Biochemist: The target is glutathione S-transferase, N-terminal domain-containing protein 1, from Pseudomonas.

Target sequence: MAHLIRISDVPRARWIALRDQLAADGWTLIRGGGLDHSWATLHRGEPVIEMQWDNWTEGEITYAQEQAGLIEAQLPEDIRALPKAP

Starting binder: MERKRKAIIKMRRFLEELRNPNEEELKNFSPEKSVERFIKFLEKLGISPESSAMINARKLLKAAKEKKASSEEDFEEFIRGITSIIEEAMKQLQ

Co-folded model of the target and the binder:
Amino acid sequence: MAHLIRISDVPRARWIALRDQLAADGWTLIRGGGLDHSWATLHRGEPVIEMQWDNWTEGEITYAQEQAGLIEAQLPEDIRALPKAP
Amino acid sequence: MERKRKAIIKMRRFLEELRNPNEEELKNFSPEKSVERFIKFLEKLGISPESSAMINARKLLKAAKEKKASSEEDFEEFIRGITSIIEEAMKQLQ
Repeated sequence: MAHLIRISDVPRARWIALRDQLAADGWTLIRGGGLDHSWATLHRGEPVIEMQWDNWTEGEITYAQEQAGLIEAQLPEDIRALPKAP
Repeated sequence: MERKRKAIIKMRRFLEELRNPNEEELKNFSPEKSVERFIKFLEKLGISPESSAMINARKLLKAAKEKKASSEEDFEEFIRGITSIIEEAMKQLQ
């Protein structure tokens, strides 16, 4: 089972901006939800970034550790610097 | 105290969104899942399962599971119900 990297507590505005930036950078975006919950899945070949936002828990970004090198190279520094959890 | 203050801010934020919902956001809104998320949040805050807010939230969840969202009136009734429960929870936290 793949080990997941999780970045939590991302404010809604920043979560949305990151999602849109990645889509503009060439990631294929699938998204859903609304009002008190949103989600997004971003694909760029094999790498996958999962994004969720919840009014109560704020934004979350999840990806496989084995893909972290490629994914983190495309994350802004302020996002990369956030605490990560298994 | 800081956890409770942050929770109240989030509750007020959601109440404002409920008063002025974006139509696109409403298309995918699930009352059942919304109440489930709120109940989990109350549990994380340590709200007693016997409190009025928790009891009422679980009643609303049951109602949301039993009713299909078939009319605008059903949705408006749900919004009033969850608004009342959130206001009750904020009073308990203050």

Structural biologist: Every structure here, and every verdict on whether binding rises, falls or holds, is computed rather than measured.

Biochemist: The first variant combines R13L and R37H. Binder Arg13 hydrogen-bonds to target Asn55 and forms a salt bridge with Glu58; binder Arg37 bridges to target Asp36 and Asp54 and rests against His37. Which way does affinity move?

Structural biologist: Downward, in the prediction, with no reliable pose. Both replacements probably cost charge pairing with the target's acids. The starting design remains the parent sequence.

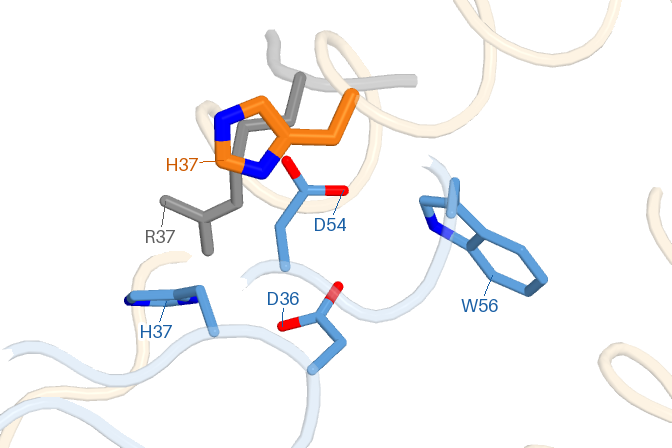
R37H near target Asp36, His37, Asp54 and Trp56, with the old side chain gray, the new orange and target residues blue. Only one of the repeated predictions is pictured each time, with dashes for its possible hydrogen bonds; only those that persist from model to model count as bonds in the text.

Biochemist: Next come K10L, N28R and K33G. Binder Lys10 hydrogen-bonds to target Asn55 and Trp56 and touches Glu58, binder Asn28 lies against target Gly33, and binder Lys33 has no steady contact. Is association disrupted?

Structural biologist: No, it is predicted to improve, and this becomes the parent sequence. Binder Leu10 keeps the backbone bond to target Asn55 and packs on Trp56. Binder Arg28 covers target Gly32 and Gly33, though near the like-charged Arg31, and binder Glu25 gains a bond to target Leu35's backbone. Leucine may suit the tryptophan ring, but the credit cannot be divided.

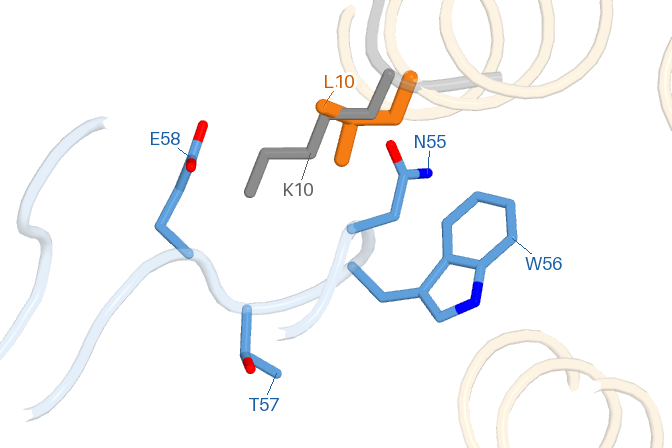
K10L with target Asn55, Trp56, Thr57 and Glu58.

Biochemist: What would you expect from R37Y with F41L? Binder Arg37 pairs with target Asp36, and binder Phe41 packs on target Trp56.

Structural biologist: Much weaker predicted binding, and no convincing placement. Tyrosine lacks the charge and leucine offers less surface to the ring, so either could be responsible.

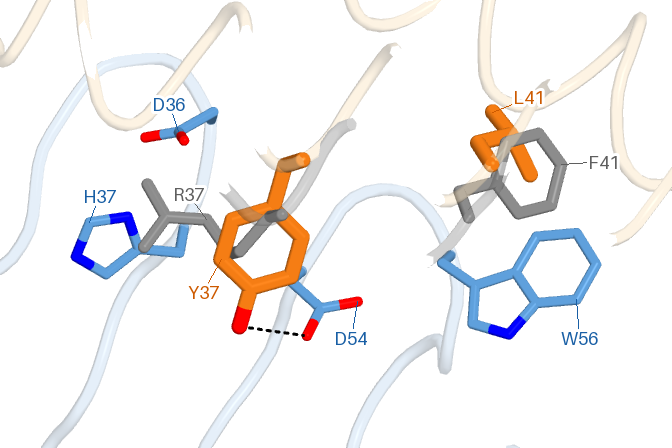
R37Y and F41L with target Asp36, His37, Asp54 and Trp56.

Biochemist: Binder Glu17 pairs with target Arg12 and touches Leu35, which binder Pro21 only grazes. Does E17Q with P21R retain, exceed or fall short of the parent sequence's binding?

Structural biologist: It is predicted to fall short. Binder Gln17 hydrogen-bonds to target Asn55 and the Leu35 backbone, while binder Arg21 stays peripheral. Binder Leu10 and Arg13 lose their bonds to target Asn55, perhaps a poor trade.

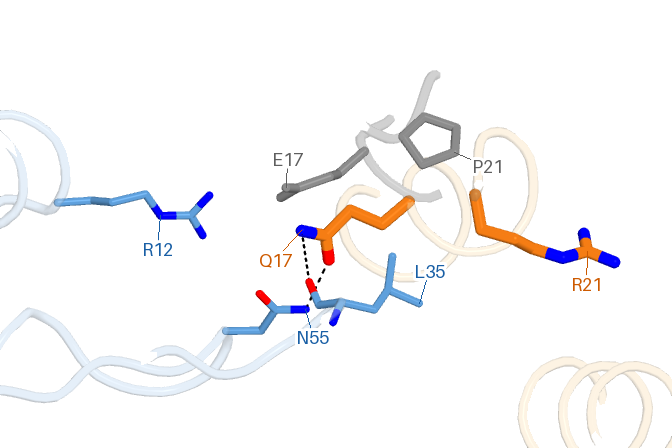
E17Q and P21R with target Arg12, Leu35 and Asn55.

Biochemist: Now E24I, E25Y and S34E. Binder Glu24 brushes target Arg31, binder Glu25 pairs with target Arg12 and lies over Gly34 and Leu35, and binder Ser34 hydrogen-bonds to target Asp36. Where does affinity go?

Structural biologist: Sharply down in the calculation, with no dependable pose. Tyrosine may crowd the target's glycine-rich loop, and binder Glu34 could repel target Asp36.

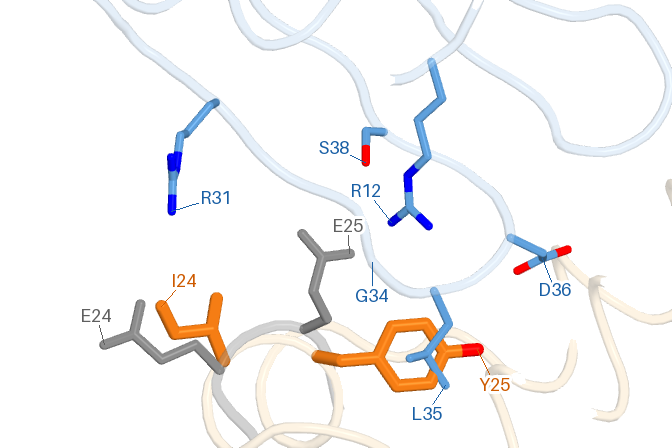
E25Y and E24I, overlaid on the parent sequence's pose, with target Arg12, Arg31, Gly34, Leu35 and Asp36.

Biochemist: Do R13T, E17R and E25A disrupt association? Binder Arg13 holds target Asn55 and Glu58, and both binder glutamates pair with target Arg12.

Structural biologist: Yes, severely, by prediction. Binder Thr13 has no steady contact, and binder Ala25 keeps only its packing. Binder Arg17 bonds to target Asn55 but sits near Arg12. Losing salt bridges while adding repulsion is the likely cause.

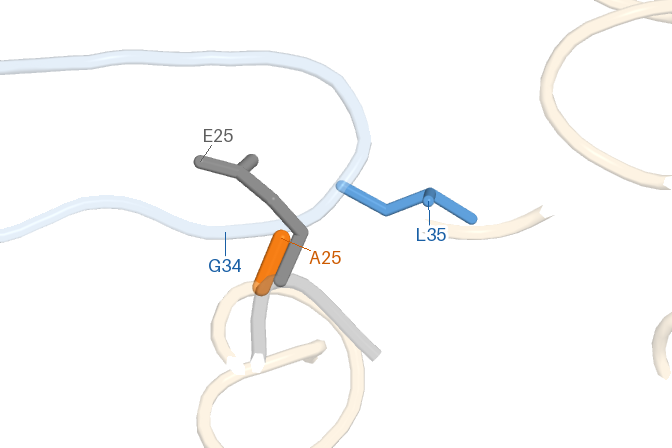
E25A with target Gly34 and Leu35, the old binder overlaid on the new pose.

Biochemist: Binder Phe14 and Phe38 both pack on target Trp56, and Phe14 also meets its Asp36. What should F14Y with F38I do?

Structural biologist: Probably nothing; predicted binding is about level, so the parent sequence stays. Both new residues keep those contacts, and binder Ile86 joins them on target Trp56, while binder Ser34 loses its bond to target Asp36. The tryptophan seems to tolerate some variation in its hydrophobic surroundings.

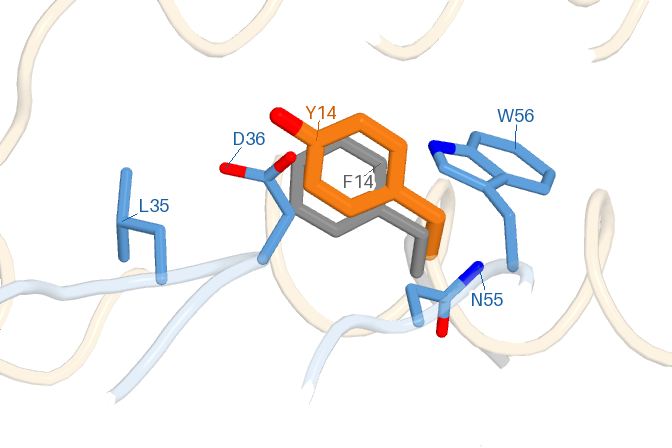
F14Y with target Leu35, Asp36, Asn55 and Trp56.

Biochemist: How does R13T with P21Y compare with the parent sequence? Binder Arg13 engages target Asn55 and Glu58; binder Pro21 skims target Leu35.

Structural biologist: Its predicted binding falls far short, without a trustworthy pose. Threonine is presumably too short to replace arginine's bonds, though the tyrosine could also contribute.

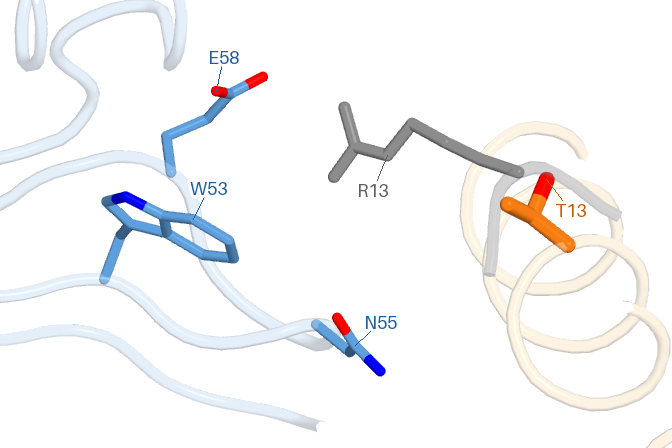
R13T with target Trp53, Asn55 and Glu58.

Biochemist: R13S and E17I replace the binder's partners for target Glu58 and Arg12, respectively. Which direction does affinity take?

Structural biologist: The model says downward. Binder Ser13 makes no lasting contact, binder Ile17 packs on target Leu35, and binder Glu25 loses its bridge to target Arg12. The missing arginine is a recurring suspect, so this says little about isoleucine itself.

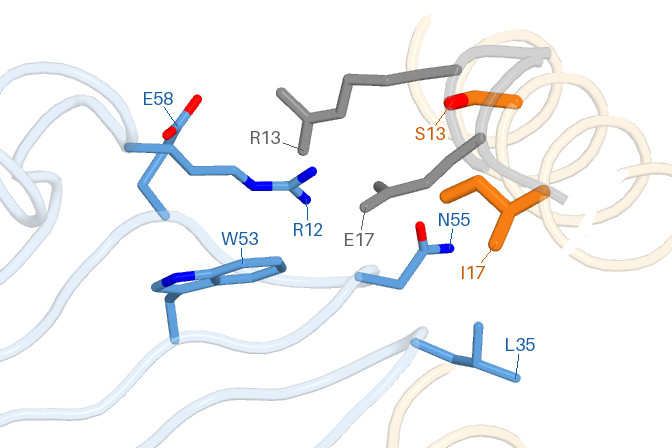
E17I and R13S with target Arg12, Leu35, Trp53, Asn55 and Glu58.

Biochemist: Take R13E, N22L and E24K. Binder Arg13 pairs with target Glu58, while binder Asn22 and Glu24 hardly reach target Leu35 and Arg31. Does association suffer?

Structural biologist: Yes, heavily in the prediction, and no pose is credible. The charge reversals could set acid against target Glu58 and base against target Arg31.

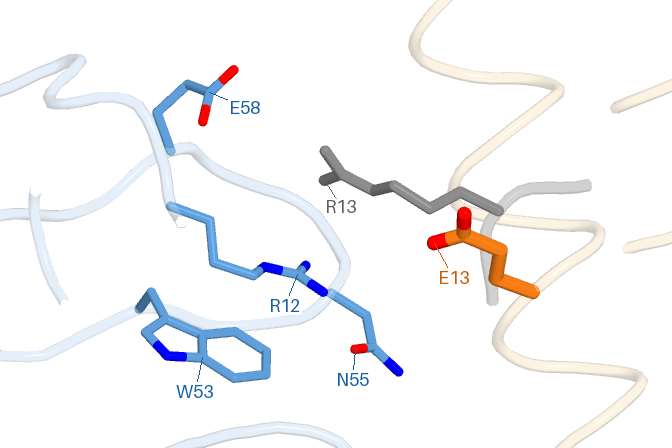
R13E with target Arg12, Trp53, Asn55 and Glu58.

Biochemist: What do you expect of F14W, F29E and R37K? Binder Phe14 packs on target Asp36 and Trp56, binder Phe29 on target Leu35, and binder Arg37 bridges to target Asp36.

Structural biologist: Far weaker computed binding, with the placement uncertain. Tryptophan may be too large, glutamate is a poor neighbor for leucine, and lysine lacks arginine's flat bonding group. Their effects cannot be separated.

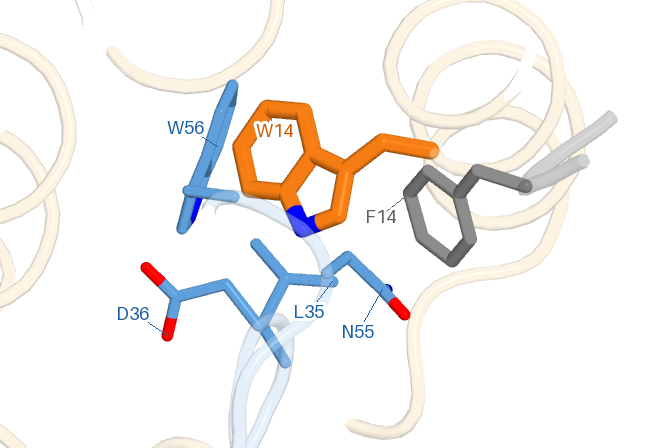
F14W with target Leu35, Asp36, Asn55 and Trp56.

Biochemist: R37A alone changes the binder residue that pairs with target Asp36 and lies against His37 and Asp54. Is binding retained, exceeded or reduced?

Structural biologist: Greatly reduced, as predicted, with no reliable pose. This isolates binder Arg37, whose reach and charge apparently anchor it at the target's acidic patch. Its loss could also account for the earlier variants that replace it.

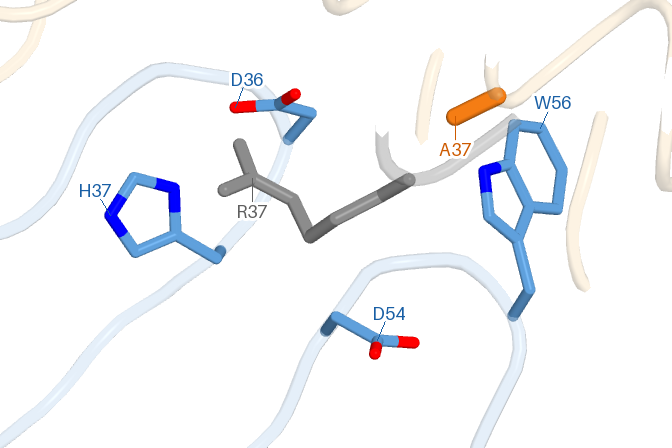
R37A with target Asp36, His37, Asp54 and Trp56.

Biochemist: Binder Met11 and Phe41 both touch target Trp56. Which way does affinity move with M11F and F41M?

Structural biologist: Steeply downward in the model, which finds no convincing pose. The swap preserves composition, suggesting that the shape around the tryptophan matters beyond hydrophobicity alone.

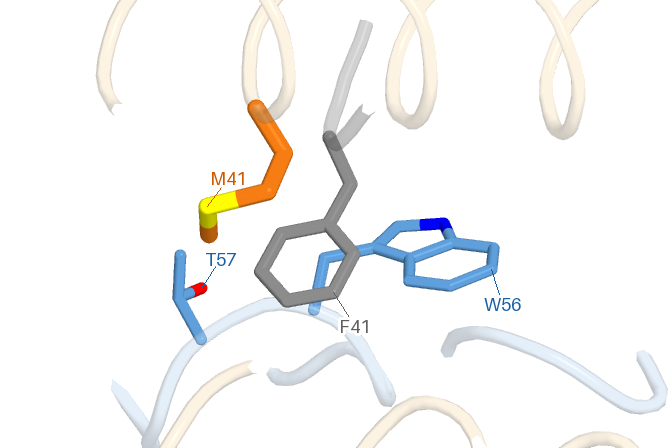
F41M with target Trp56 and Thr57.

Biochemist: Does E17L alone disrupt association? Binder Glu17 forms a salt bridge with target Arg12 and touches Leu35.

Structural biologist: No, predicted association is promoted, making this the parent sequence. Binder Leu17 packs on target Leu35 and Trp53, and binder Phe75 now reaches target Leu35, although binder Glu25 loses its backbone bond there. Nonpolar packing seems worth more here than the salt bridge. The earlier isoleucine variant also lacks binder Arg13, which may mask any benefit.

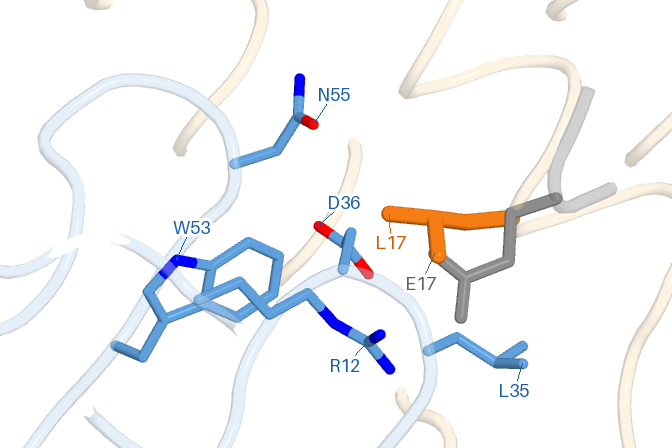
E17L with target Arg12, Leu35, Asp36, Trp53 and Asn55.

Biochemist: What would M1S with F14Y do? Binder Met1 has no steady target contact, and binder Phe14 packs on target Asp36 and Trp56.

Structural biologist: Strengthen binding, according to the prediction, so both enter the parent sequence. Binder Tyr14 keeps the same partners and binder Ser1 gains none, leaving the improvement unexplained. F14Y is neutral alongside F38I, so it cannot simply take the credit.

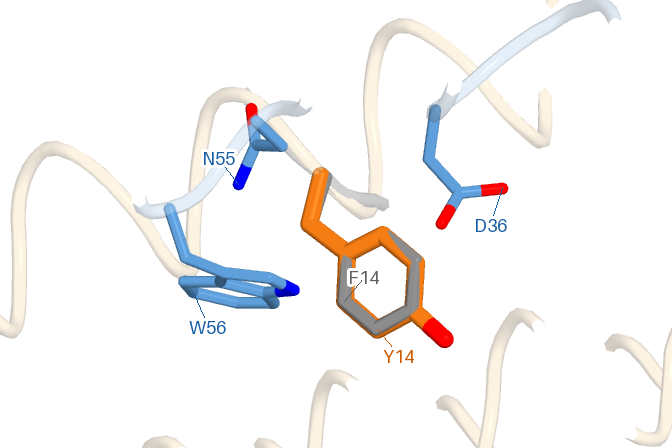
F14Y with target Asp36, Asn55 and Trp56.

Biochemist: Binder Ala64, Ile79 and Gln92 make no steady target contacts. Does a variant with A64V, I79K and Q92L match, exceed or trail the parent sequence?

Structural biologist: It roughly matches it in predicted binding and is not carried forward. The new residues also stay off the target, which probably explains why, despite small contact shifts elsewhere.

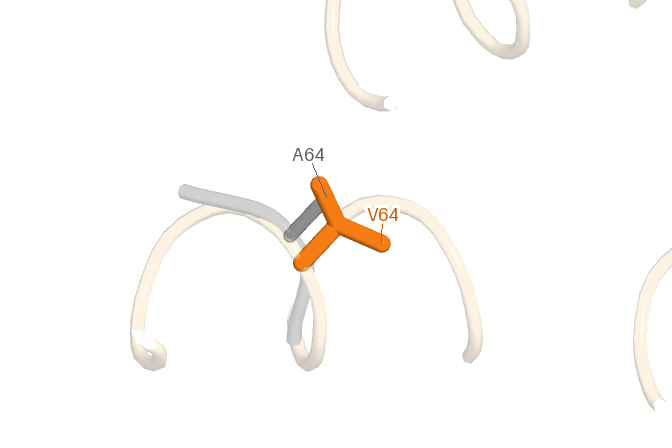
A64V, with no target residue close enough to draw.

Biochemist: Where does affinity go with P21A, N22T and R58K? Binder Pro21 now packs on target Leu35; binder Asn22 and Arg58 have no steady partners.

Structural biologist: Essentially nowhere, by calculation, and the parent sequence stands. Binder Ala21 still touches target Leu35, and the others remain clear. Binder Leu17 leaves target Trp53 and binder Glu25 loses its bridge to target Arg12, so neither contact appears indispensable.

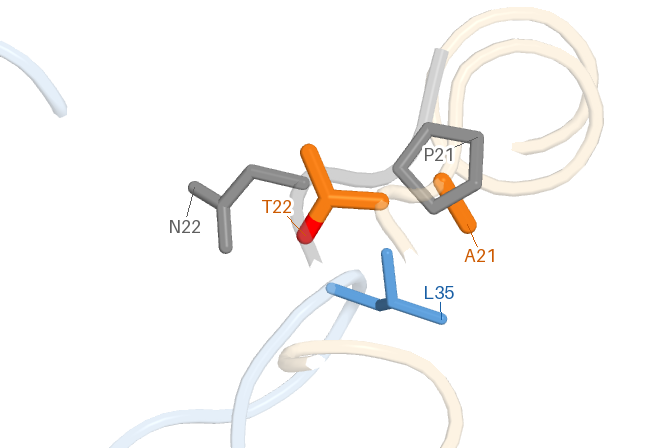
P21A and N22T with target Leu35.

Biochemist: Binder Glu25 pairs with target Arg12 and covers Gly34 and Leu35; binder Phe75 also packs on that leucine. Do E25Q and F75L disrupt association?

Structural biologist: Yes, the predicted loss is large. Binder Gln25 touches only target Leu35, and binder Leu75 loses contact. Binder Pro21 and Leu17 also shed packing, and binder Arg13 loses its bridge to target Glu58. The damage may reflect this wider loosening more than the missing charge alone.

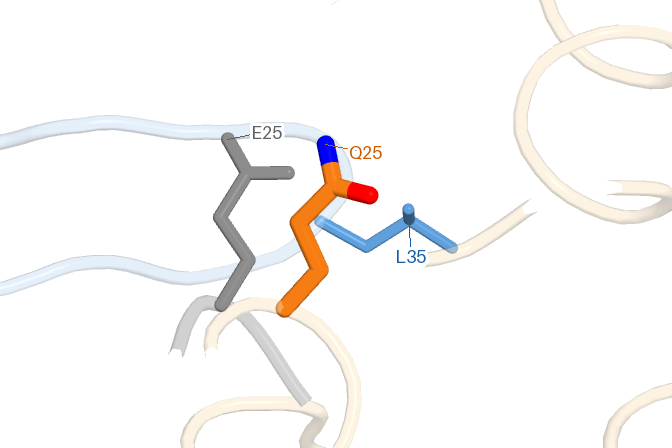
E25Q with target Leu35, the old binder overlaid on the new pose.

Biochemist: What do you expect from P21Q, L26V and R37I? Binder Pro21 packs on target Leu35, binder Leu26 grazes it, and binder Arg37 pairs with target Asp36.

Structural biologist: Much weaker predicted binding. Binder Gln21 keeps its contact and Val26 has none. Binder Ile37 packs on target Asp36, His37, Asp54 and Trp56 but cannot form a salt bridge, and binder Leu10 and Arg13 lose their bonds to target Asn55. Packing apparently cannot replace these polar interactions.

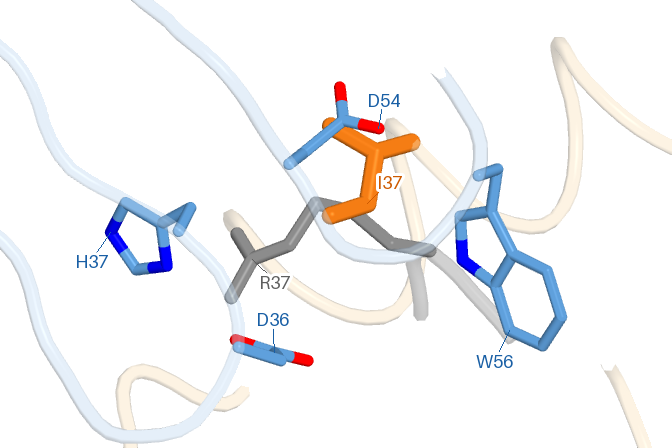
R37I with target Asp36, His37, Asp54 and Trp56.

Biochemist: Which design is best overall?

Structural biologist: The one carrying M1S, K10L, F14Y, E17L, N28R and K33G. It is predicted to bind far better than the start, with a confidently modelled interface.

Final binder: SERKRKAIILMRRYLELLRNPNEEELKRFSPEGSVERFIKFLEKLGISPESSAMINARKLLKAAKEKKASSEEDFEEFIRGITSIIEEAMKQLQ

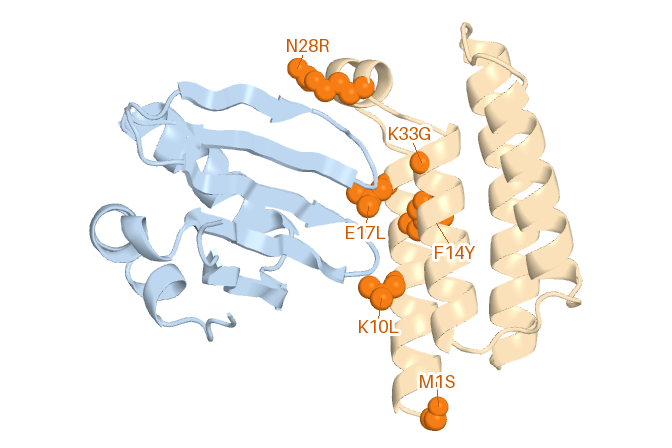
The final complex, with the target pale blue, the binder pale orange and side chains differing from the start as orange spheres.

Biochemist: What does this target want from a binder?

Structural biologist: The predictions favor arginine at binder position 37, against target Asp36, His37 and Asp54, and at binder position 13, against target Asn55 and Glu58. Only the former is tested alone, but every variant replacing either fares worse.

They also favor fitted hydrophobic surfaces. Binder Leu10, Met11, Tyr14, Phe38 and Phe41 surround target Trp56, while binder Leu18, Pro21, Phe29 and Phe75 cover target Leu35. At binder position 17, leucine beside target Trp53 and Arg12 is preferred to glutamate. Binder Glu25 is worth keeping near target Arg12, though it is never changed alone.

The predictions argue against shortening or neutralizing the two anchoring arginines, reversing charges across the interface, and swapping the binder's Met11 and Phe41 around the target's tryptophan.